# Side-chain replacements in a nanobody against a Caulobacter DUF1871 protein

The starting design is a 123-residue nanobody modelled against the helices and adjoining loops of a DUF1871 family protein from Caulobacter. All structures and effects on binding described here come from computation, not experiment.

Target sequence: MNVDRKAALRRIDEIRRVLLADWDPLSVGSNPKLSDEYDFCLGKVLKAIDTGEAGRVVDLLVEMEDYLGVGPTNRESLAPVARRLLELPRT

Starting nanobody: QVQLQESGGGLVQAGGSLRLSCTTSGLTSNNFRLSWFRQAPGEEREFVGAIRWRDGSTDYADSVKGRFTISRDNAKNTFYLQMNSLKTEDTAVYYCAALNPDPDDPFSAKRYWGQGTQVTVSS

Residues are numbered sequentially along each chain, without an antibody numbering scheme. The nanobody directs Arg33, Arg52 and Arg111 toward the target's acidic pair, Asp36 and Glu37. Its CDR3 loop lays Pro106 and Phe107 on a nonpolar patch formed by target Leu9, Ile12, Gly43 and Leu46. The framework also takes part: Phe37 and Phe47 cover target Leu26, Val28 and Leu34, while Trp113 meets target Tyr67 and Leu68. Each mutant is made from, and compared with, the best design so far, called the parent.

## 1. K110D and R111L

With K110D and R111L in CDR3, predicted affinity is lower. In the parent, Lys110 only grazes target Phe40, whereas Arg111 forms a salt bridge with target Glu37 and rests against Phe40 and Tyr67. The mutant cannot be placed reliably. An added carboxylate may suit this acidic surface poorly, but the two effects cannot be separated.

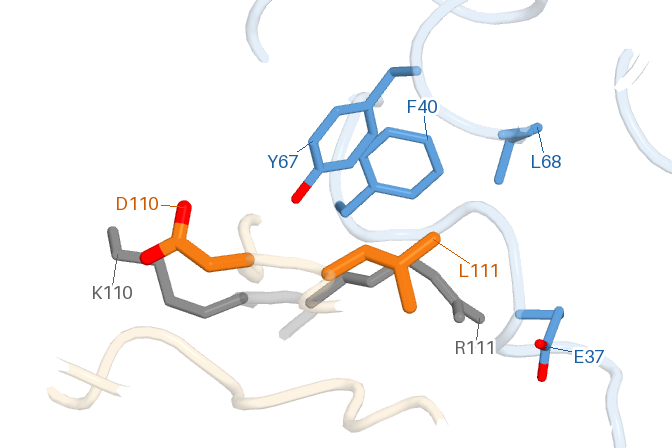
R111L and K110D near target Glu37, Phe40 and Tyr67, with old side chains in gray, new ones in orange and target residues in blue. Throughout, dashed lines are the polar contacts of just the one model drawn; some don't hold up in repeat predictions, and the text doesn't count them.

## 2. R33W and P106N

R33W and P106N are predicted to destabilize the complex greatly. The parent's Arg33, in CDR1, lies against target Leu34 and pairs with both Asp36 and Glu37, while its Pro106 touches target Leu9 and Ile12. No dependable pose emerges, plausibly because tryptophan lacks the complementary charge and asparagine brings a polar amide to a hydrophobic patch.

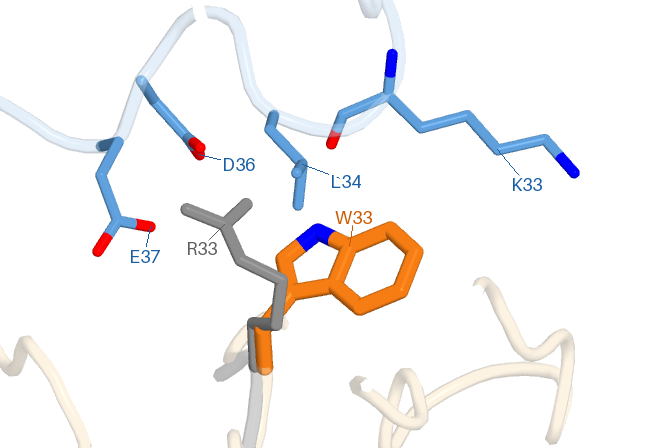
R33W, laid onto the parent's pose, with target Leu34, Asp36 and Glu37.

## 3. R33Y and R52S

The mutant carrying R33Y and R52S is expected to be a much weaker binder. Arg33 and the CDR2 residue Arg52 both form salt bridges to target Asp36, which neither tyrosine nor serine can reproduce. The new contacts are uncertain, and either replacement could account for the loss.

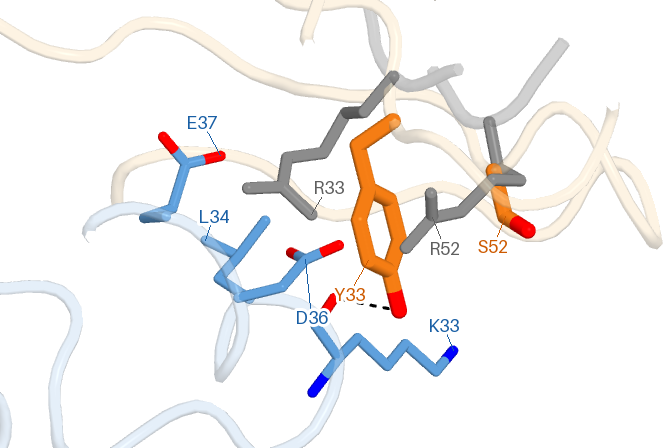
R33Y and R52S beside target Lys33, Leu34, Asp36 and Glu37.

## 4. R33H and P106K

Combining R33H with P106K lowers predicted affinity sharply and leaves the binding mode unresolved. Histidine is short and mostly neutral, so it is probably a poor substitute for arginine at the target's acidic pair. Lysine, meanwhile, would put a charge where proline meets target Leu9 and Ile12.

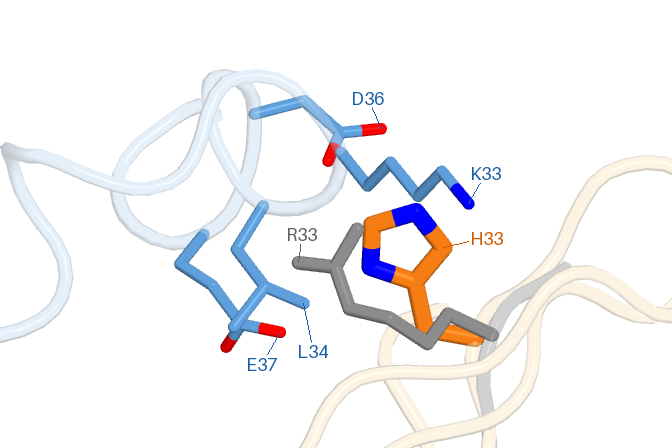
R33H with target Leu34, Asp36 and Glu37.

## 5. R33Y and P101S

With R33Y and P101S, the nanobody is predicted to bind far more weakly. Its Pro101, in CDR3, sits against target Asp36, so both replacements act on the same acidic site. The mutant has no convincing placement. Loss of the Arg33 salt bridges is a likely cause, although serine may also loosen the loop.

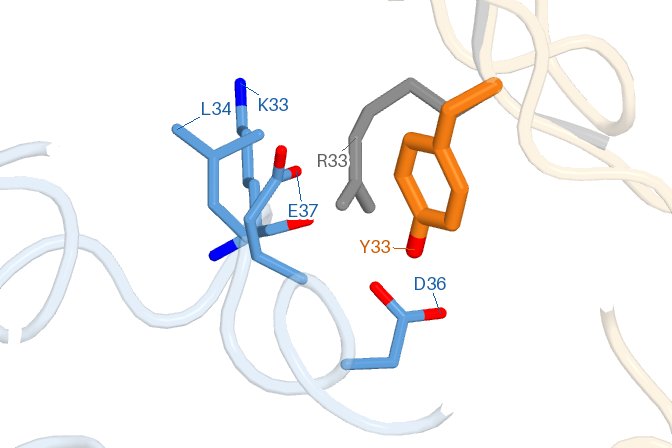
R33Y, superimposed on the parent's pose, near target Asp36 and Glu37.

## 6. F107I

The single replacement F107I is predicted to stabilize the complex substantially. Phenylalanine at this CDR3 position contacts target Ile12, Gly43 and Leu46; isoleucine keeps Ile12 and Gly43 but exchanges Leu46 for Leu42. A smaller, branched aliphatic group appears to fit between these helices better than a flat ring. This mutant becomes the parent.

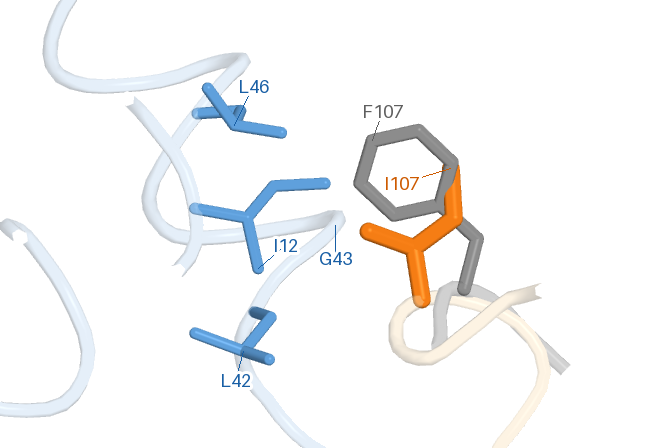
F107I among target Ile12, Leu42, Gly43 and Leu46.

## 7. K110V

K110V leaves predicted affinity essentially unchanged. Valine, like the lysine before it, makes only glancing contact with target Phe40, which suggests that a nonpolar group has little surface to bury here. The parent keeps Lys110.

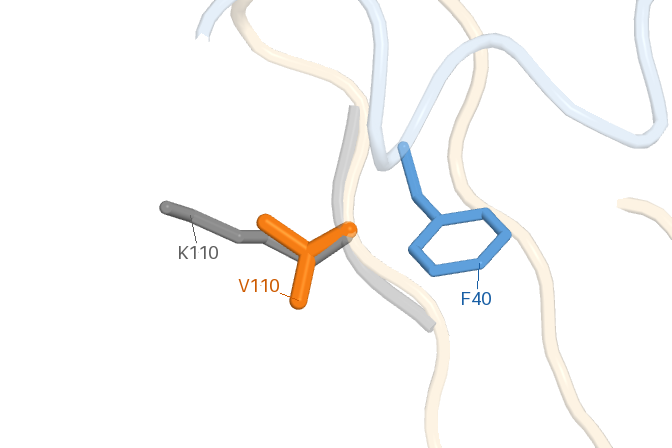
K110V next to target Phe40.

## 8. R33K and L99R

Much weaker binding is predicted for R33K together with L99R. In the parent, Arg33 and the CDR3 residue Leu99 both engage target Asp36 and Glu37; the mutant's contacts cannot be assigned with confidence. Positive charge alone therefore seems insufficient. Lysine may fail to span both carboxylates as arginine does, or the new Arg99 may crowd the site.

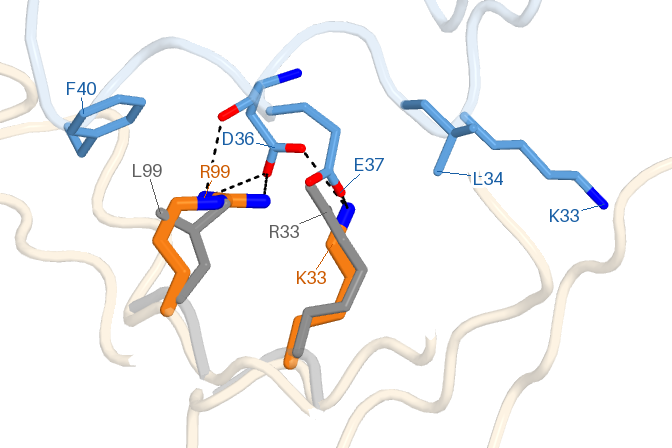
R33K and L99R with target Leu34, Asp36, Glu37 and Phe40.

## 9. R33Y and I107F

Pairing R33Y with the reversion I107F gives a far lower predicted affinity. The mutant, for which no reliable pose is found, gives up the charge facing target Asp36 and Glu37 and the isoleucine that reaches Leu42. The reversion is expected to be costly by itself, so the share due to tyrosine is unknown.

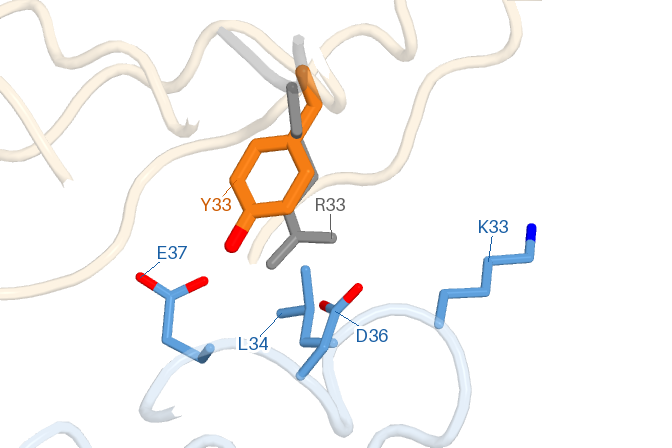
R33Y, overlaid on the parent's pose, beside target Leu34, Asp36 and Glu37.

## 10. P106L and K110D

P106L and K110D are predicted to destabilize the complex severely, and its geometry becomes uncertain. Leucine preserves the nonpolar character facing target Leu9 and Ile12, so proline's compact shape or backbone constraint may be what matters. However, Asp110 also appears in mutant 1 and could contribute to both losses.

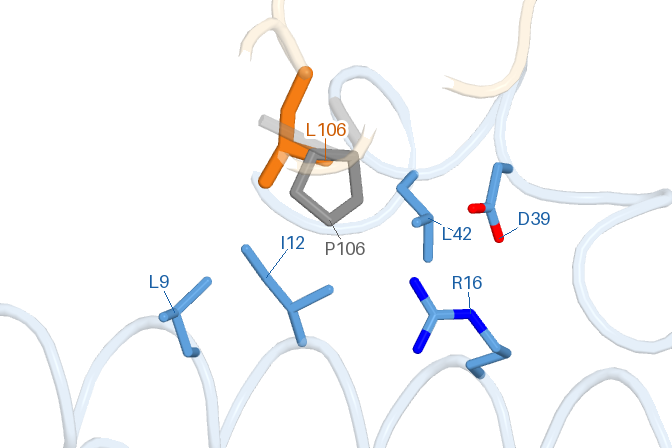
P106L, laid onto the parent's pose, with target Leu9, Ile12, Arg16, Asp39 and Leu42.

## 11. I107L

The I107L mutant is expected to bind about as tightly as the parent. Leucine retains the contacts with target Ile12 and Leu42 and loses the one with Gly43. Reaching Leu42, which both aliphatic residues do and phenylalanine does not, may be the useful feature. Ile107 is retained.

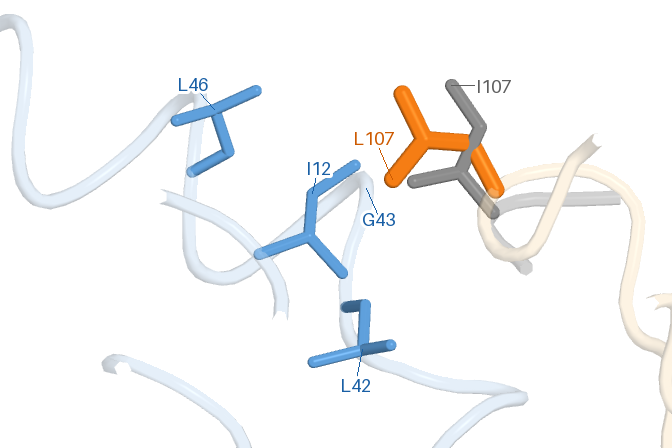
I107L among target Ile12, Leu42, Gly43 and Leu46.

## 12. P106R and I107F

Predicted affinity falls steeply with P106R and I107F. The parent's Pro106 and Ile107 together cover target Leu9, Ile12, Leu42 and Gly43, but the mutant finds no well-defined position. Beyond the cost of restoring phenylalanine, a long, charged arginine probably fits this nonpolar patch badly.

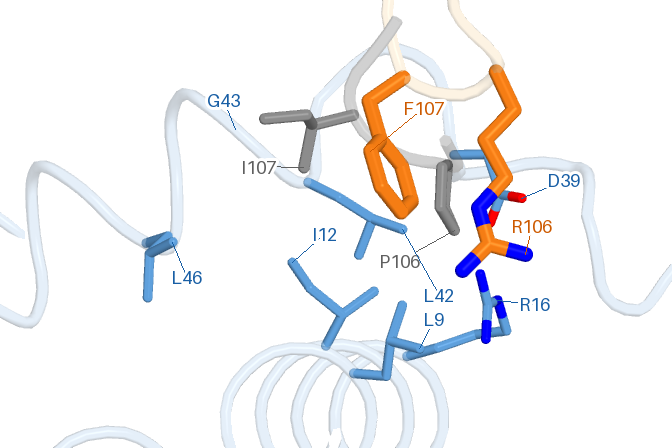
I107F and P106R with target Leu9, Ile12, Arg16, Leu42 and Leu46.

## 13. P101N and R111N

P101N with R111N makes no appreciable difference to predicted affinity. Asn101 hydrogen-bonds to target Asp36, which proline simply rests against. Asn111 loses arginine's contacts with target Glu37 and Leu68, keeps those with Phe40 and Tyr67, and adds a hydrogen bond to Tyr67. Elsewhere, nanobody Glu44, Arg45 and Leu99 lose interactions with target Val70, Gly69 and Glu37, respectively. Gains and losses may cancel, and the parent is kept.

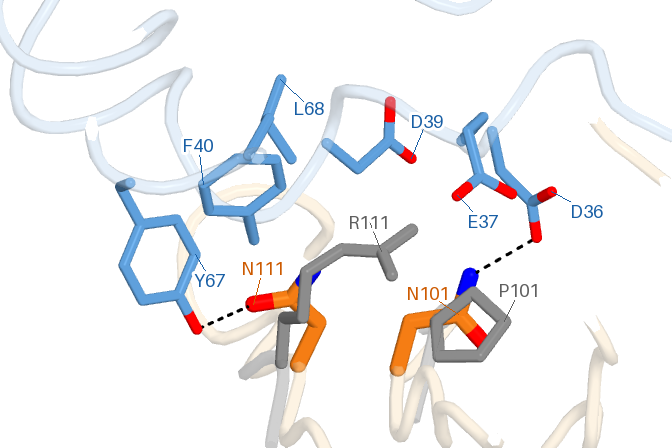
R111N and P101N near target Asp36, Glu37, Phe40 and Tyr67.

## 14. P106F and R111Q

The mutant with P106F and R111Q is expected to be a far weaker binder. It has no trustworthy pose to compare with the parent, where Pro106 meets target Leu9 and Ile12 and Arg111 lies along target Glu37, Phe40 and Tyr67. Because mutant 13 tolerates an amide at 111, the bulky ring at 106 is the likelier cause, though it is not isolated.

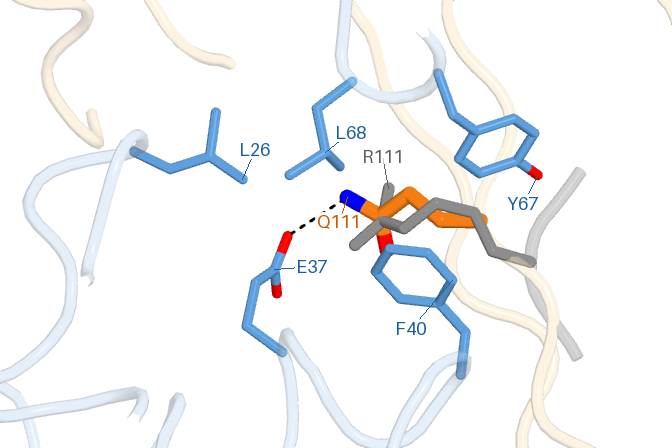
R111Q with target Glu37, Phe40, Tyr67 and Leu68.

## 15. D59N

D59N alone is predicted to weaken binding greatly. The parent's Asp59, in CDR2, hydrogen-bonds to target Asn31 and lies against Lys33; the contacts of asparagine cannot be established. The amide has a similar size but different charge and hydrogen bonding, and the parent's contacts do not explain so large an effect.

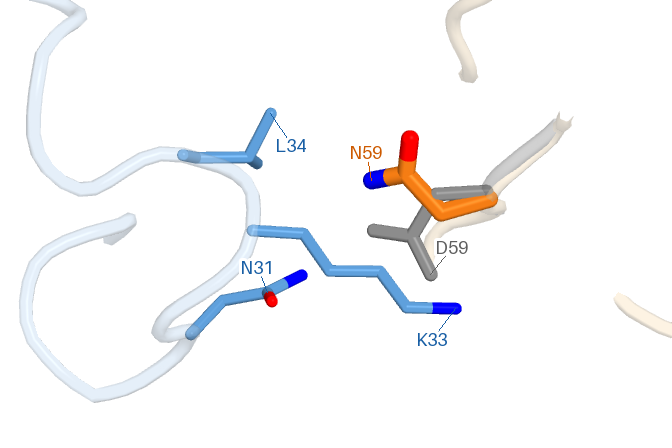
D59N, superimposed on the parent's pose, with target Asn31, Lys33 and Leu34.

## 16. P101L and R111H

With P101L and R111H, the nanobody is predicted to bind much more tightly. Leu101 takes over proline's contact with target Asp36. His111 gives up arginine's interactions with target Glu37 and Leu68, but still lies against Phe40 and Tyr67, keeps its backbone hydrogen bond to Tyr67 and gains another to that residue.

Asn111 makes the same contacts in mutant 13 without a net gain, so the benefit may come from the fit of histidine's ring against the aromatic pair, from leucine's larger surface, or from both. The two replacements are carried forward.

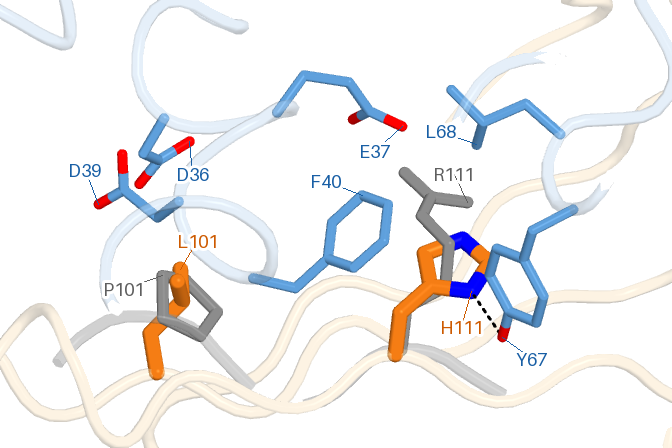
R111H and P101L near target Asp36, Glu37, Phe40 and Tyr67.

## 17. R52N and D59P

Predicted affinity is higher with the CDR2 replacements R52N and D59P. In this parent, Arg52 no longer pairs with target Asp36 and merely brushes Lys33, whereas Asn52 hydrogen-bonds to that lysine's backbone. Pro59 loses aspartate's hydrogen bond to target Asn31 but contacts Leu34 as well as Lys33. Nanobody Asp55 also gains a salt bridge to target Lys33, and Ser57 settles against it.

CDR2 thus appears to close around the target's lysine, and aspartate at 59 proves dispensable in this setting, despite the D59N result. Both replacements pass into the parent.

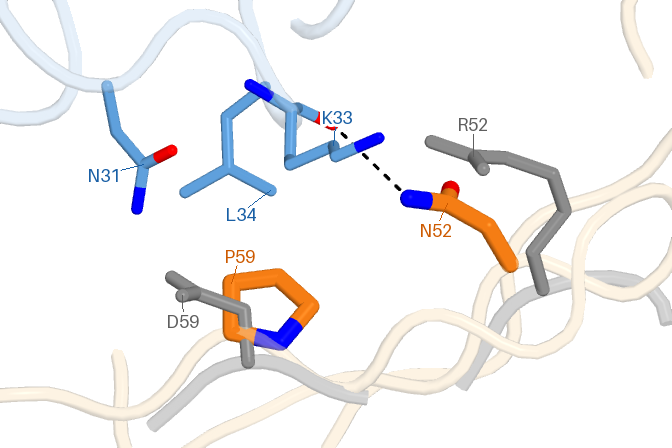
D59P and R52N beside target Asn31, Lys33 and Leu34.

## 18. D104G and A109D

D104G and A109D, both in CDR3, are predicted to destabilize the complex markedly. The parent's Asp104 hydrogen-bonds through its backbone to target Arg5, and its Ala109 sits against target Asp39 and Phe40. The mutant's arrangement is unresolved. Glycine could keep a backbone bond but may make the loop too flexible, while Asp109 would probably be repelled by target Asp39. Neither is adopted.

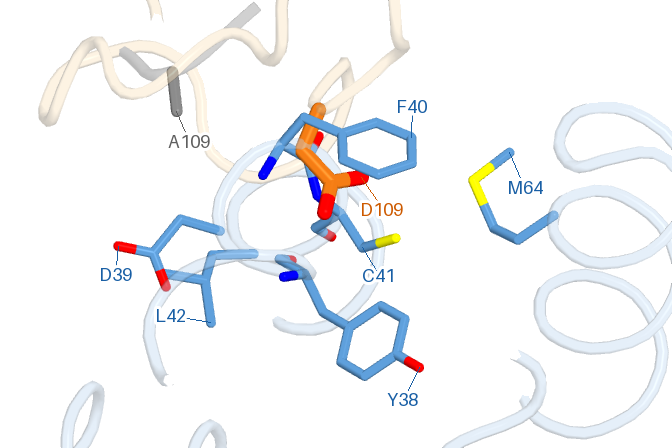
A109D, laid onto the parent's pose, with target Asp39, Phe40 and Leu42.

## The final design and what the target favors

The best design is mutant 17, which carries R52N, D59P, P101L, F107I and R111H. Its interface is modelled with confidence, and its predicted affinity is far higher than that of the starting nanobody.

Final sequence: QVQLQESGGGLVQAGGSLRLSCTTSGLTSNNFRLSWFRQAPGEEREFVGAINWRDGSTPYADSVKGRFTISRDNAKNTFYLQMNSLKTEDTAVYYCAALNLDPDDPISAKHYWGQGTQVTVSS

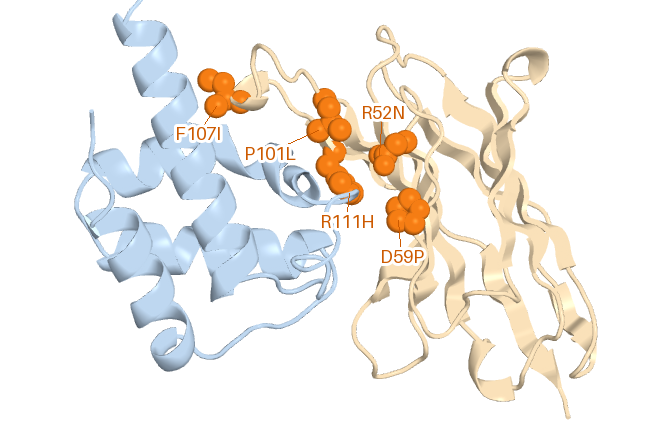
The final complex, with the target in pale blue, the nanobody in pale orange and the side chains that differ from the start as orange spheres.

The predictions favor a branched aliphatic residue, isoleucine or leucine, at nanobody position 107, against target Ile12 and Leu42; F107I is the only gain traced to a single replacement. They also favor keeping Arg33 at the target's acidic pair and Pro106 on its hydrophobic patch. Every mutant altering either position is predicted to bind far more weakly, although each carries a second replacement.

Other preferences emerge as pairs. His111, an aromatic hydrogen-bonding residue against target Phe40 and Tyr67, is favored together with nonpolar Leu101. In CDR2, polar Asn52 and compact Pro59 are favored around target Lys33 and Leu34. The framework aromatics Phe37, Phe47 and Trp113 contact the target in both the starting and final designs, but their importance is untested.

In the nanobody, the predictions argue against phenylalanine at 107 and the isolated D59N replacement and, less certainly, against bulky or polar residues at 106, arginine at 99 and aspartate at 109 or 110. Although the site is acidic, it appears to reward close fit and one well-placed arginine more than overall positive charge.